Target, a bacterial EexN family lipoprotein: MKKIATIASALIICLSMTGCDDKTSVEWYVKHHEDMFSKYTECLLADSWHEVSCQNVRSAMNLEMEKPDVQDGLAAAREKLIERNRNLMGHK

Starting antibody Fv, with VH and VL each numbered sequentially: VH: QVQLVQSGAEVKKPGASVKVSCKASGYTFNKYYINWVRQAPGQGLEWMGDILPARRYTQYDKKFQGRVTMTRDTSISTAYMELSRLRSDDTAVYYCARTDPVESSHFDMDVWGQGTTVTVSS VL: DIQMTQSPSFLSASVGDRVTITCRASQGIVGFLAWYQQKPEKAPKRLIYAGSSLQSGVPSRFSGSGSGTEFTLTISSLQPEDFATYYCQQSLLLPYTFGQGTKLEIK

Predicted starting complex, target first:
């Protein structure tokens, strides 16, 4: 059973909006790793972990973390964060 | 129970090498960075580098580049840190510590090993 | 490298006191800061991460605040088990760096 039953909106009724159109769900990201890496990197750079889509992609990353391509995607995201942070510090 | 258990104390002479092990249990080893941090007697903490185990991605502090090698054996959930050309000022307690790169997203260290004392003496 | 400077280096306090430890970064680190507690002969233990997030299992008398270059660890009512050395650590830029430590002793 999924924990998202606590969200009272019609959005939690996954069967009405899920799979085909919900490209921010945990299930979507688990099946679409390029979208997962892209969104994870966005969330990491923005530090926007309060947003549901970022929580979902973080959950998907955690579930898939043993896979080699996910290790590569995580390392790439970390490198982008480090470089962004260097550019901010060196520029200012 | 999440745990990092390190190898025992080492006494070395200047110029030698030391290899410290860090065995993980209670969690999925490949999902977490392993950091190495040292603490000289009476001193603070000094980050040396980290490794992401499944793909062996490593980052080293420039201070140790060329002397440190961080490796792992994923089949036994164990990380290793080897420091070569030891000097007396390498005398320290060496810790392994894990980072949850996904949950914390700030790359700090949530679980630490018990430490391994390395003494380098003439 | 980002230098982390703690103050005070030494603090003597009594059980029940409010204790404040400050950590200053040599440049802005946003909220990439953690606080650790270390007791003699023991490994560090994470108390606070992301500047102000309390580690699960850590008593609520511990709190972290601040952003940018100035961060504060507060113990609202000091307990006997809180006498230890405290370290801040930045994780914005490699190499990650720690403050020099604040040793908190019983008065």
């Amino acid at each position: 059973m999924k924990k998202i039953a606590t969200i009272a909106s019609a959005l939690i009724i996954c069967l009405s909006m899920t799979g085909c159109d919900d490209k921010t769900s945990v299930e979507w990201y688990v099946k679409h790793h390029e979208d997962m890496f892209s969104k994870y990197t966005e969330c990491l750079l923005a530090d926007s972990w309060h947003e549901v889509s970022c929580q979902n992609v973080r959950s998907a990353m955690n579930l898939e973390m043993e896979k080699p391509d996910v290790q590569d995607g995580l390392a790439a995201a970390r490198e982008k964060l480090i470089e962004r942070n260097r550019n901010l510090m060196g520029h200012k | 129970q999440v745990q990092l258990v390190q190898s025992g104390a080492e006494v070395k002479k200047p110029g030698a090498s030391v290899k410290v092990s860090c065995k993980a249990s209670g969690y999925t080893f490949n999902k977490y960075y392993i950091n190495w941090v040292r603490q000289a007697p009476g001193q603070g903490l000094e980050w040396m580098g980290d490794i992401l185990p499944a793909r062996r991605y490593t980052q080293y502090d420039k201070k140790f580049q060329g002397r440190v090698t961080m490796t792992r054996d994923t089949s036994i959930s164990t990380a290793y840190m080897e420091l070569s050309r030891l000097r007396s000022d390498d005398t320290a307690v060496y810790y392994c510590a894990r980072t949850d790169p996904v949950e914390s997203s700030h790359f700090d260290m949530d679980v630490w090993g018990q430490g391994t004392t390395v003494t380098v003496s003439s | 490298d980002i230098q982390m400077t703690q103050s005070p280096s030494f603090l003597s306090a009594s059980v029940g006191d409010r204790v404040t430890i400050t950590c200053r970064a040599s440049q802005g680190i946003v909220g990439f800061l953690a606080w650790y507690q270390q007791k003699p002969e023991k490994a560090p233990k994470r108390l606070i991460y992301a500047g102000s997030s309390l580690q699960s299992g850590v008593p609520s008398r511990f709190s972290g605040s601040g952003s940018g270059t100035e961060f504060t660890l507060t113990i609202s009512s000091l307990q006997p088990e809180d006498f230890a050395t405290y370290y801040c650590q930045q994780s914005l830029l490699l190499p990650y760096t720690f403050g020099q430590g604040t040793k908190l002793e019983i008065k």

Every statement about binding here came from a prediction of the interface, with structures and outcomes alike computed rather than measured.

## Variant 1: VH S105E

Consider VH S105E, in CDR-H3. Relative to the starting design, predicted affinity for the target was lowered. Ser105 had lain against target Trp49 and hydrogen-bonded to it. The glutamate variant could not be placed reliably, so its contacts were unknown, though a longer, charged side chain may have fitted poorly where serine sat. Ser105 was kept.

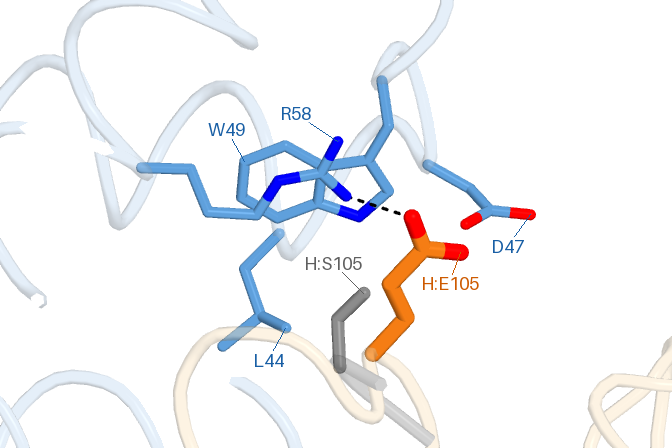
VH S105E with target Leu44, Asp47, Trp49 and Arg58, showing the old side chain in gray, the new one in orange and target residues in blue. Dashes in these pictures mark polar contacts in a single prediction; the discussion ignores those that don't recur across predictions.

## Variant 2: VH E103V

Following VH E103V in CDR-H3, predicted affinity stayed about level with the working design. Glu103 had only grazed target Arg58. Val103 hydrogen-bonded to that arginine through its backbone, an interaction that needs no particular side chain, and neighboring VH Val102 gained contact with target Leu74. The negative charge appeared dispensable at this stage, but the replacement was not adopted.

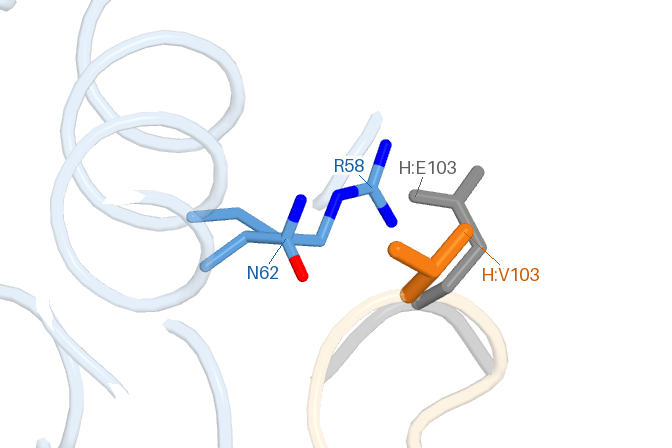
VH E103V beside target Arg58 and Asn62.

## Variant 3: VL Y96F

Introduced into CDR-L3, VL Y96F was a roughly neutral change for predicted binding. Removing the hydroxyl removed a hydrogen bond to target Arg78, which the remaining ring scarcely reached. Elsewhere, VH Val102 and Glu103 gained contacts, while VH Asn30, Lys31 and Leu52 lost some. Either the hydrogen bond contributed little or these shifts offset its loss. Tyr96 stayed.

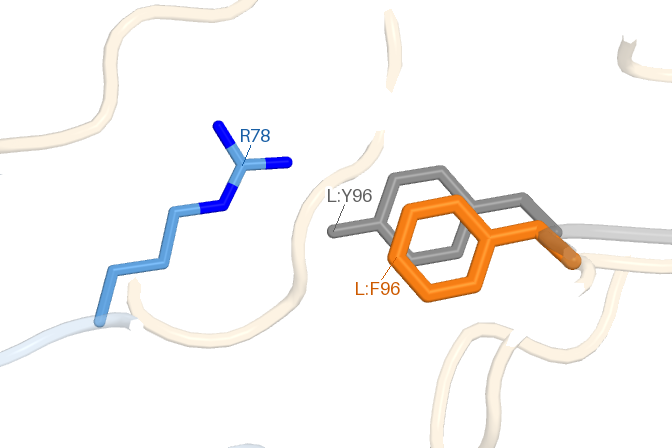
VL Y96F next to target Arg78.

## Variant 4: VH L52F

Relative to the working design, VH L52F in CDR-H2 made the predicted interaction stronger. Leu52 had rested against target Met65 and Gln71, and phenylalanine retained only Gln71. VH Val102 now met target Leu74, and VH Glu103 and Ser105 hydrogen-bonded to target Asn62 and Asp47, respectively, although VH Asn30, Lys31 and Arg55 lost contacts. The larger, rigid ring may have seated the heavy-chain loops better against the helical surface. The replacement was carried forward.

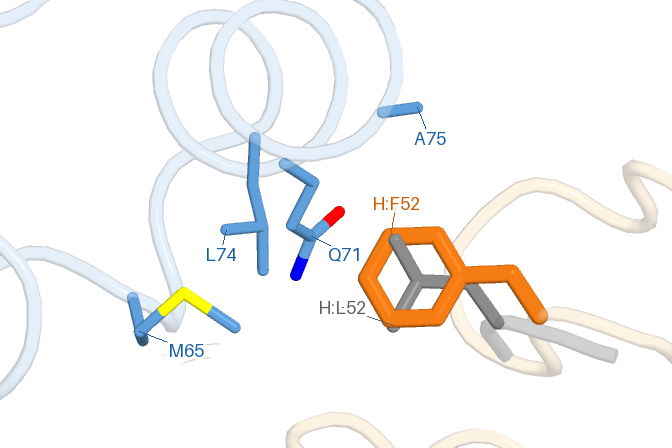
VH L52F among target Met65, Gln71, Leu74 and Ala75.

## Variant 5: VL L92Q

Consider VL L92Q, in CDR-L3. Compared with the working design, modelled affinity was raised. Both residues made a backbone hydrogen bond to target Asn85 and lay against target Asn85 and Met89, while VH Ser105 lost its bond to target Asp47. These contacts did not explain the gain, although a polar amide was plausibly a better neighbor for asparagine than leucine had been. Gln92 joined the working design.

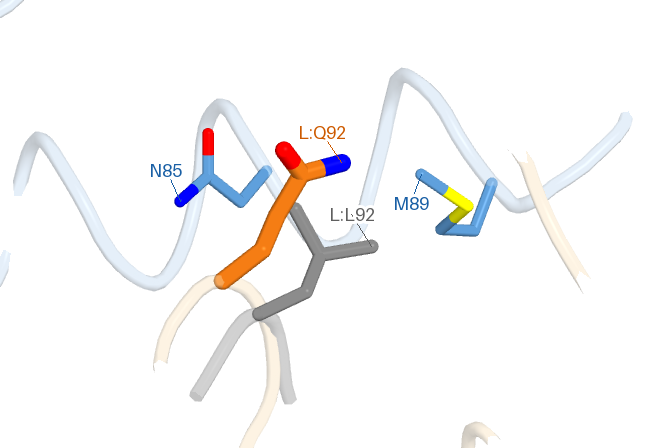
VL L92Q with target Asn85 and Met89.

## Variant 6: VH H106Y

With the working design as reference, predicted affinity following VH H106Y was essentially maintained. In CDR-H3, His106 had made marginal contact with target Asp47, whereas the longer tyrosine pressed against it and formed a hydrogen bond. Bonding to a carboxylate means competing with water, which may be why the closer contact brought no clear benefit. His106 was retained.

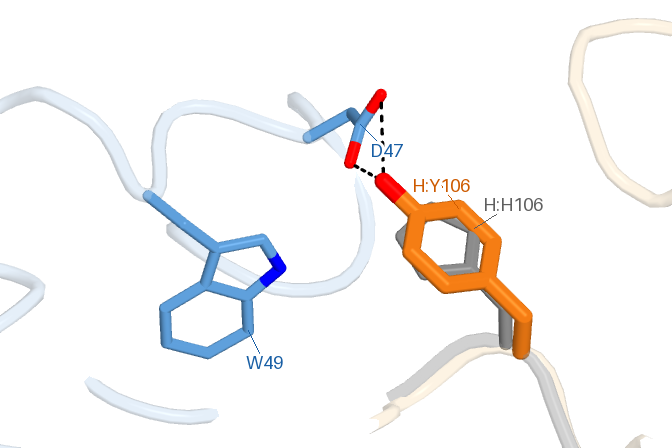
VH H106Y near target Asp47 and Trp49.

## Variant 7: VL G28M

Placed in CDR-L1, VL G28M was about neutral for computed binding. Gly28 had only brushed target Met89, and methionine did no more, while adjacent VL Gln27 lost its contact with that residue. The position seemed too peripheral for a flexible hydrophobic side chain to bury useful surface. The working design kept glycine.

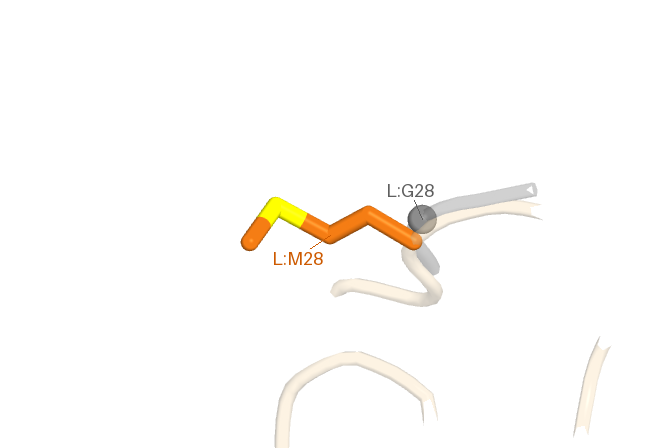
VL G28M, with no target residue close enough to be drawn.

## Variant 8: VL G28W

Relative to the working design, VL G28W made the predicted interaction neither clearly stronger nor weaker. Even tryptophan remained at the fringe of target Met89, as glycine had. Together with the methionine result, this suggested that the site tolerated bulk because it lay largely outside the interface. The replacement was set aside.

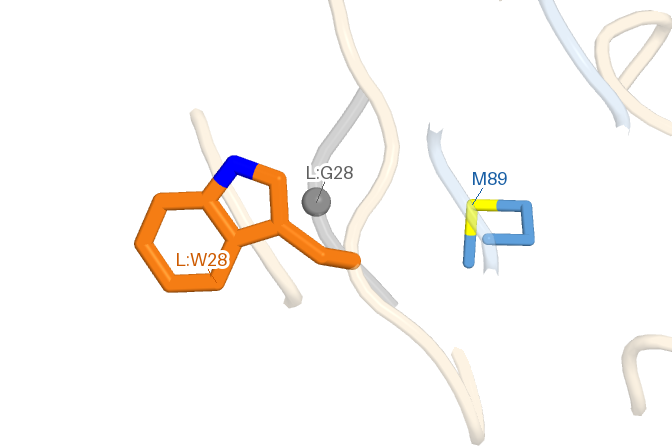
VL G28W and target Met89.

## Variant 9: VH Y57R

Consider VH Y57R, in CDR-H2. Against the working design, predicted affinity was lowered. Tyr57 had hydrogen-bonded to target Asp72 and leaned on target Ala75. Arginine kept the latter contact but exchanged the hydrogen bond for a salt bridge to target Glu79. Among other shifts, VH Pro101 gained contact with target Arg78, while VH Asp50 lost its salt bridge to it. The new ion pair apparently did not repay what was disturbed, and Tyr57 remained.

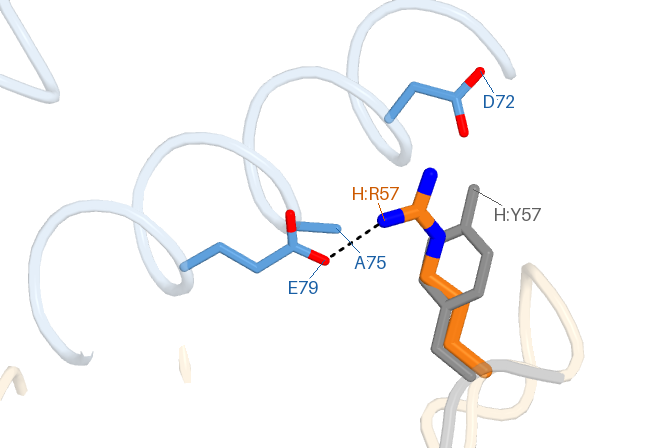
VH Y57R alongside target Asp72, Ala75 and Glu79.

## Variant 10: VH F52M

Following VH F52M, computed affinity decreased from that of the working design. Phe52 by then lay against both Gln71 and Ala75 of the target, whereas methionine reached only Gln71. A new backbone hydrogen bond from VH Val102 to target Tyr40 did not make up the difference. Since leucine had also fared worse than phenylalanine, this patch of helix seemed to prefer a broad ring to hydrophobicity alone. Phe52 was kept.

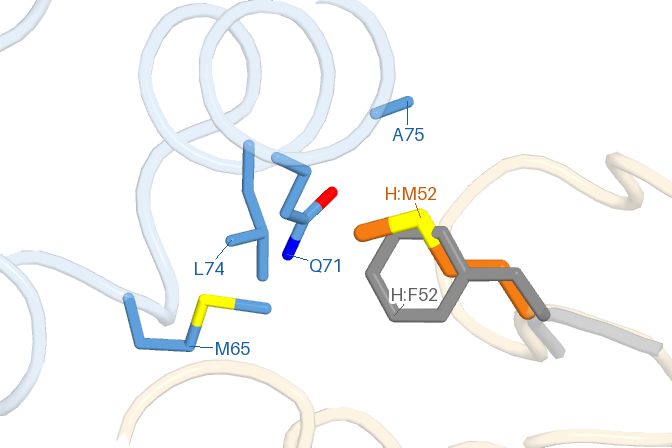
VH F52M among target Met65, Gln71, Leu74 and Ala75.

## Variant 11: VL L94K

Introduced into CDR-L3, VL L94K was a large setback for predicted binding. Leu94 had made a hydrophobic contact with target Ile82, and lysine found no stable partner on the target. Target Arg78 also lost its packing with VH Tyr33 and its salt bridge with VH Asp50, although the VH Val102 backbone gained a bond to target Tyr40. A positive charge probably suited neither the nonpolar isoleucine nor the nearby arginine. Leu94 stayed.

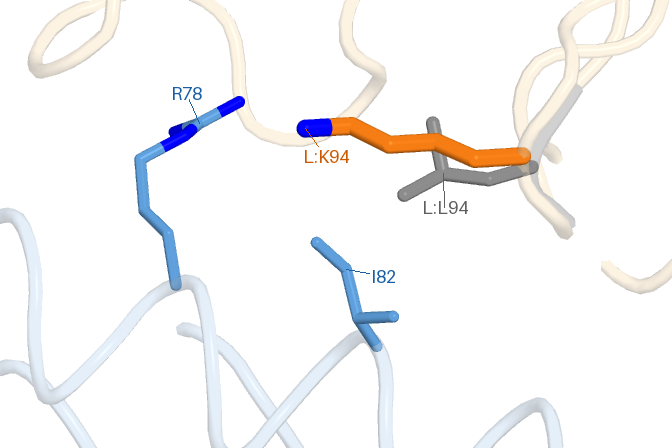
VL L94K beside target Arg78 and Ile82.

## Variant 12: VH V102N

Relative to the working design, VH V102N in CDR-H3 made the modelled interaction weaker. Valine had nestled among target Arg58, Asn62, Met65 and Leu74. Asparagine hydrogen-bonded to target Tyr40 and Asn62, and through its backbone to Arg58, but packed against Arg58 alone. VH Ser105 regained its bond to target Asp47, while VH Glu103 lost its hold on target Arg58 and Asn62. The added hydrogen bonds seemed a poor exchange for nonpolar packing and the neighboring glutamate's contacts. Val102 was retained.

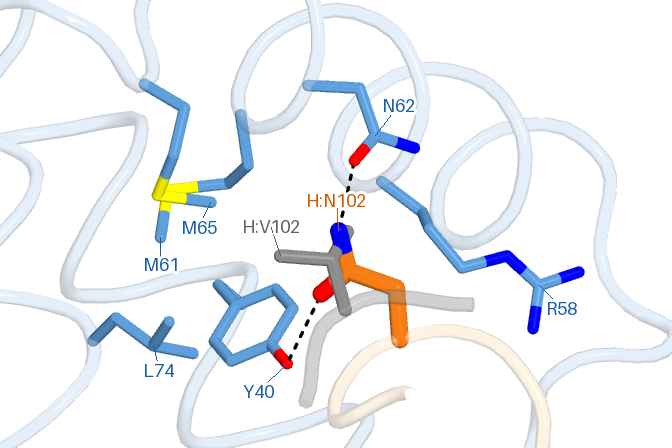
VH V102N with target Tyr40, Arg58, Met61, Asn62, Met65 and Leu74.

## Variant 13: VH R55W

Consider VH R55W, in CDR-H2. Compared with the working design, predicted affinity was sharply lowered. Arg55 had run along target Gln71 and Asp72 and formed a salt bridge with the aspartate. The tryptophan variant gave no dependable bound arrangement to inspect. Loss of the charge pairing was a likely cause, but the bulk of the indole could also have mattered. Arg55 remained.

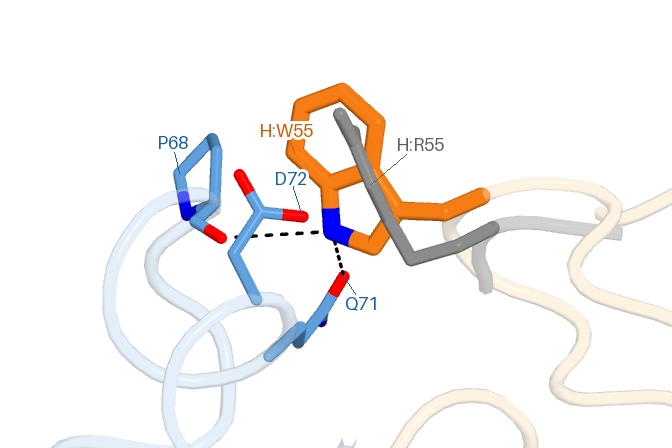
VH R55W near target Pro68, Gln71 and Asp72.

## Variant 14: VL L93F

Following VL L93F in CDR-L3, predicted affinity increased over the working design. Leucine had touched target Asn85, Arg86 and Met89, and phenylalanine kept Asn85 and Met89. Target Met89 gained contact with framework residue VL Ile2 and lost it with VL Gln92. Farther away, VH Thr28 met target Glu66, and target Arg58 traded its salt bridge with VH Glu103 for a hydrogen bond with VH Ser105. Aromatic rings pair well with methionine, which may have helped alongside these wider shifts. Phe93 was carried forward.

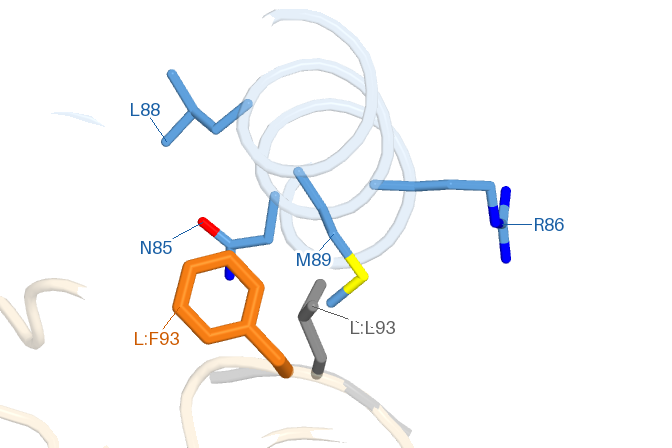
VL L93F with target Asn85, Arg86, Leu88 and Met89.

## Variant 15: VH H106Y

Introduced into the updated working design, VH H106Y was again about neutral for predicted binding. His106 now already lay against target Asp47 and hydrogen-bonded to it, and tyrosine reproduced that arrangement. Either polar ring appeared adequate beside this target loop, and histidine was kept.

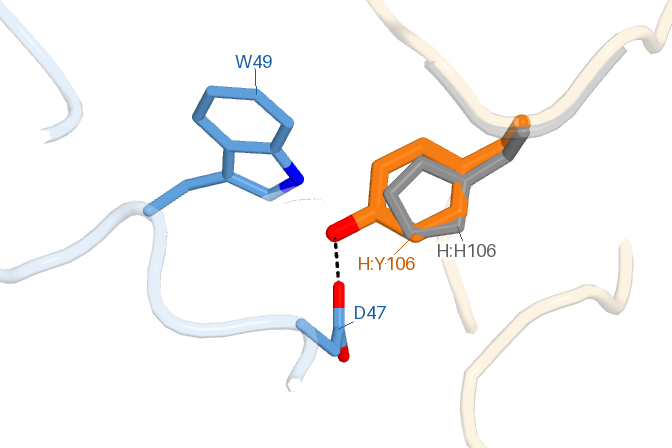
VH H106Y beside target Asp47 and Trp49.

## The resulting design and the target's preferences

The best design overall carried VH L52F, VL L92Q and VL L93F. It had a confidently modelled interface and was predicted to bind far better than the starting Fv.

Its sequence was: VH: QVQLVQSGAEVKKPGASVKVSCKASGYTFNKYYINWVRQAPGQGLEWMGDIFPARRYTQYDKKFQGRVTMTRDTSISTAYMELSRLRSDDTAVYYCARTDPVESSHFDMDVWGQGTTVTVSS VL: DIQMTQSPSFLSASVGDRVTITCRASQGIVGFLAWYQQKPEKAPKRLIYAGSSLQSGVPSRFSGSGSGTEFTLTISSLQPEDFATYYCQQSQFLPYTFGQGTKLEIK

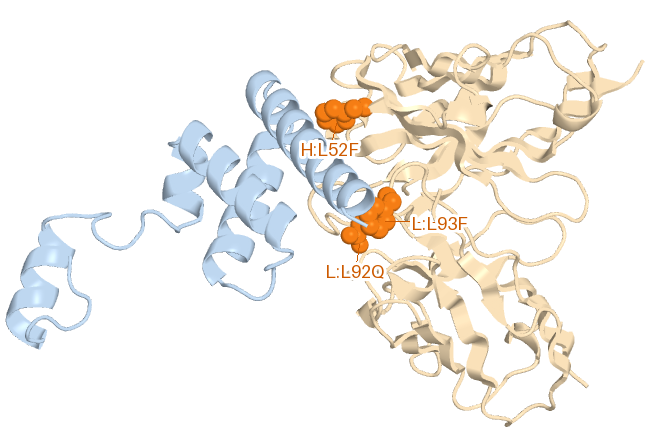
The whole final complex, with the target in pale blue, the binder in pale orange and side chains that differ from the start as orange spheres.

In VH, the predictions favored an aromatic ring at position 52, where phenylalanine ultimately covered target Gln71, Leu74 and Ala75. Nearby, they favored positively charged Arg55 opposite target Asp72, and tyrosine over arginine at VH 57. CDR-H3 did best with compact, nonpolar Val102 against the target helix spanning Arg58 to Met65, and with small Ser105 beside target Trp49. Target Arg78 was held by VH Tyr33, Asp50 and Phe107. None of these was varied, but both variants seen to lose the Asp50 salt bridge fared worse, suggesting that it was worth preserving.

In VL, the predictions favored hydrophobic Leu94 on target Ile82, aromatic Phe93 against target Asn85 and Met89, and polar Gln92, whose side chain hydrogen-bonded to target Asn85 in the final model. The replacements tried at VL 28 and 96 and at VH 103 and 106 made little difference. The predictions disfavored leucine or methionine at VH 52, asparagine at VH 102 and glutamate at VH 105, and weighed most heavily against lysine at VL 94 and tryptophan in place of VH Arg55.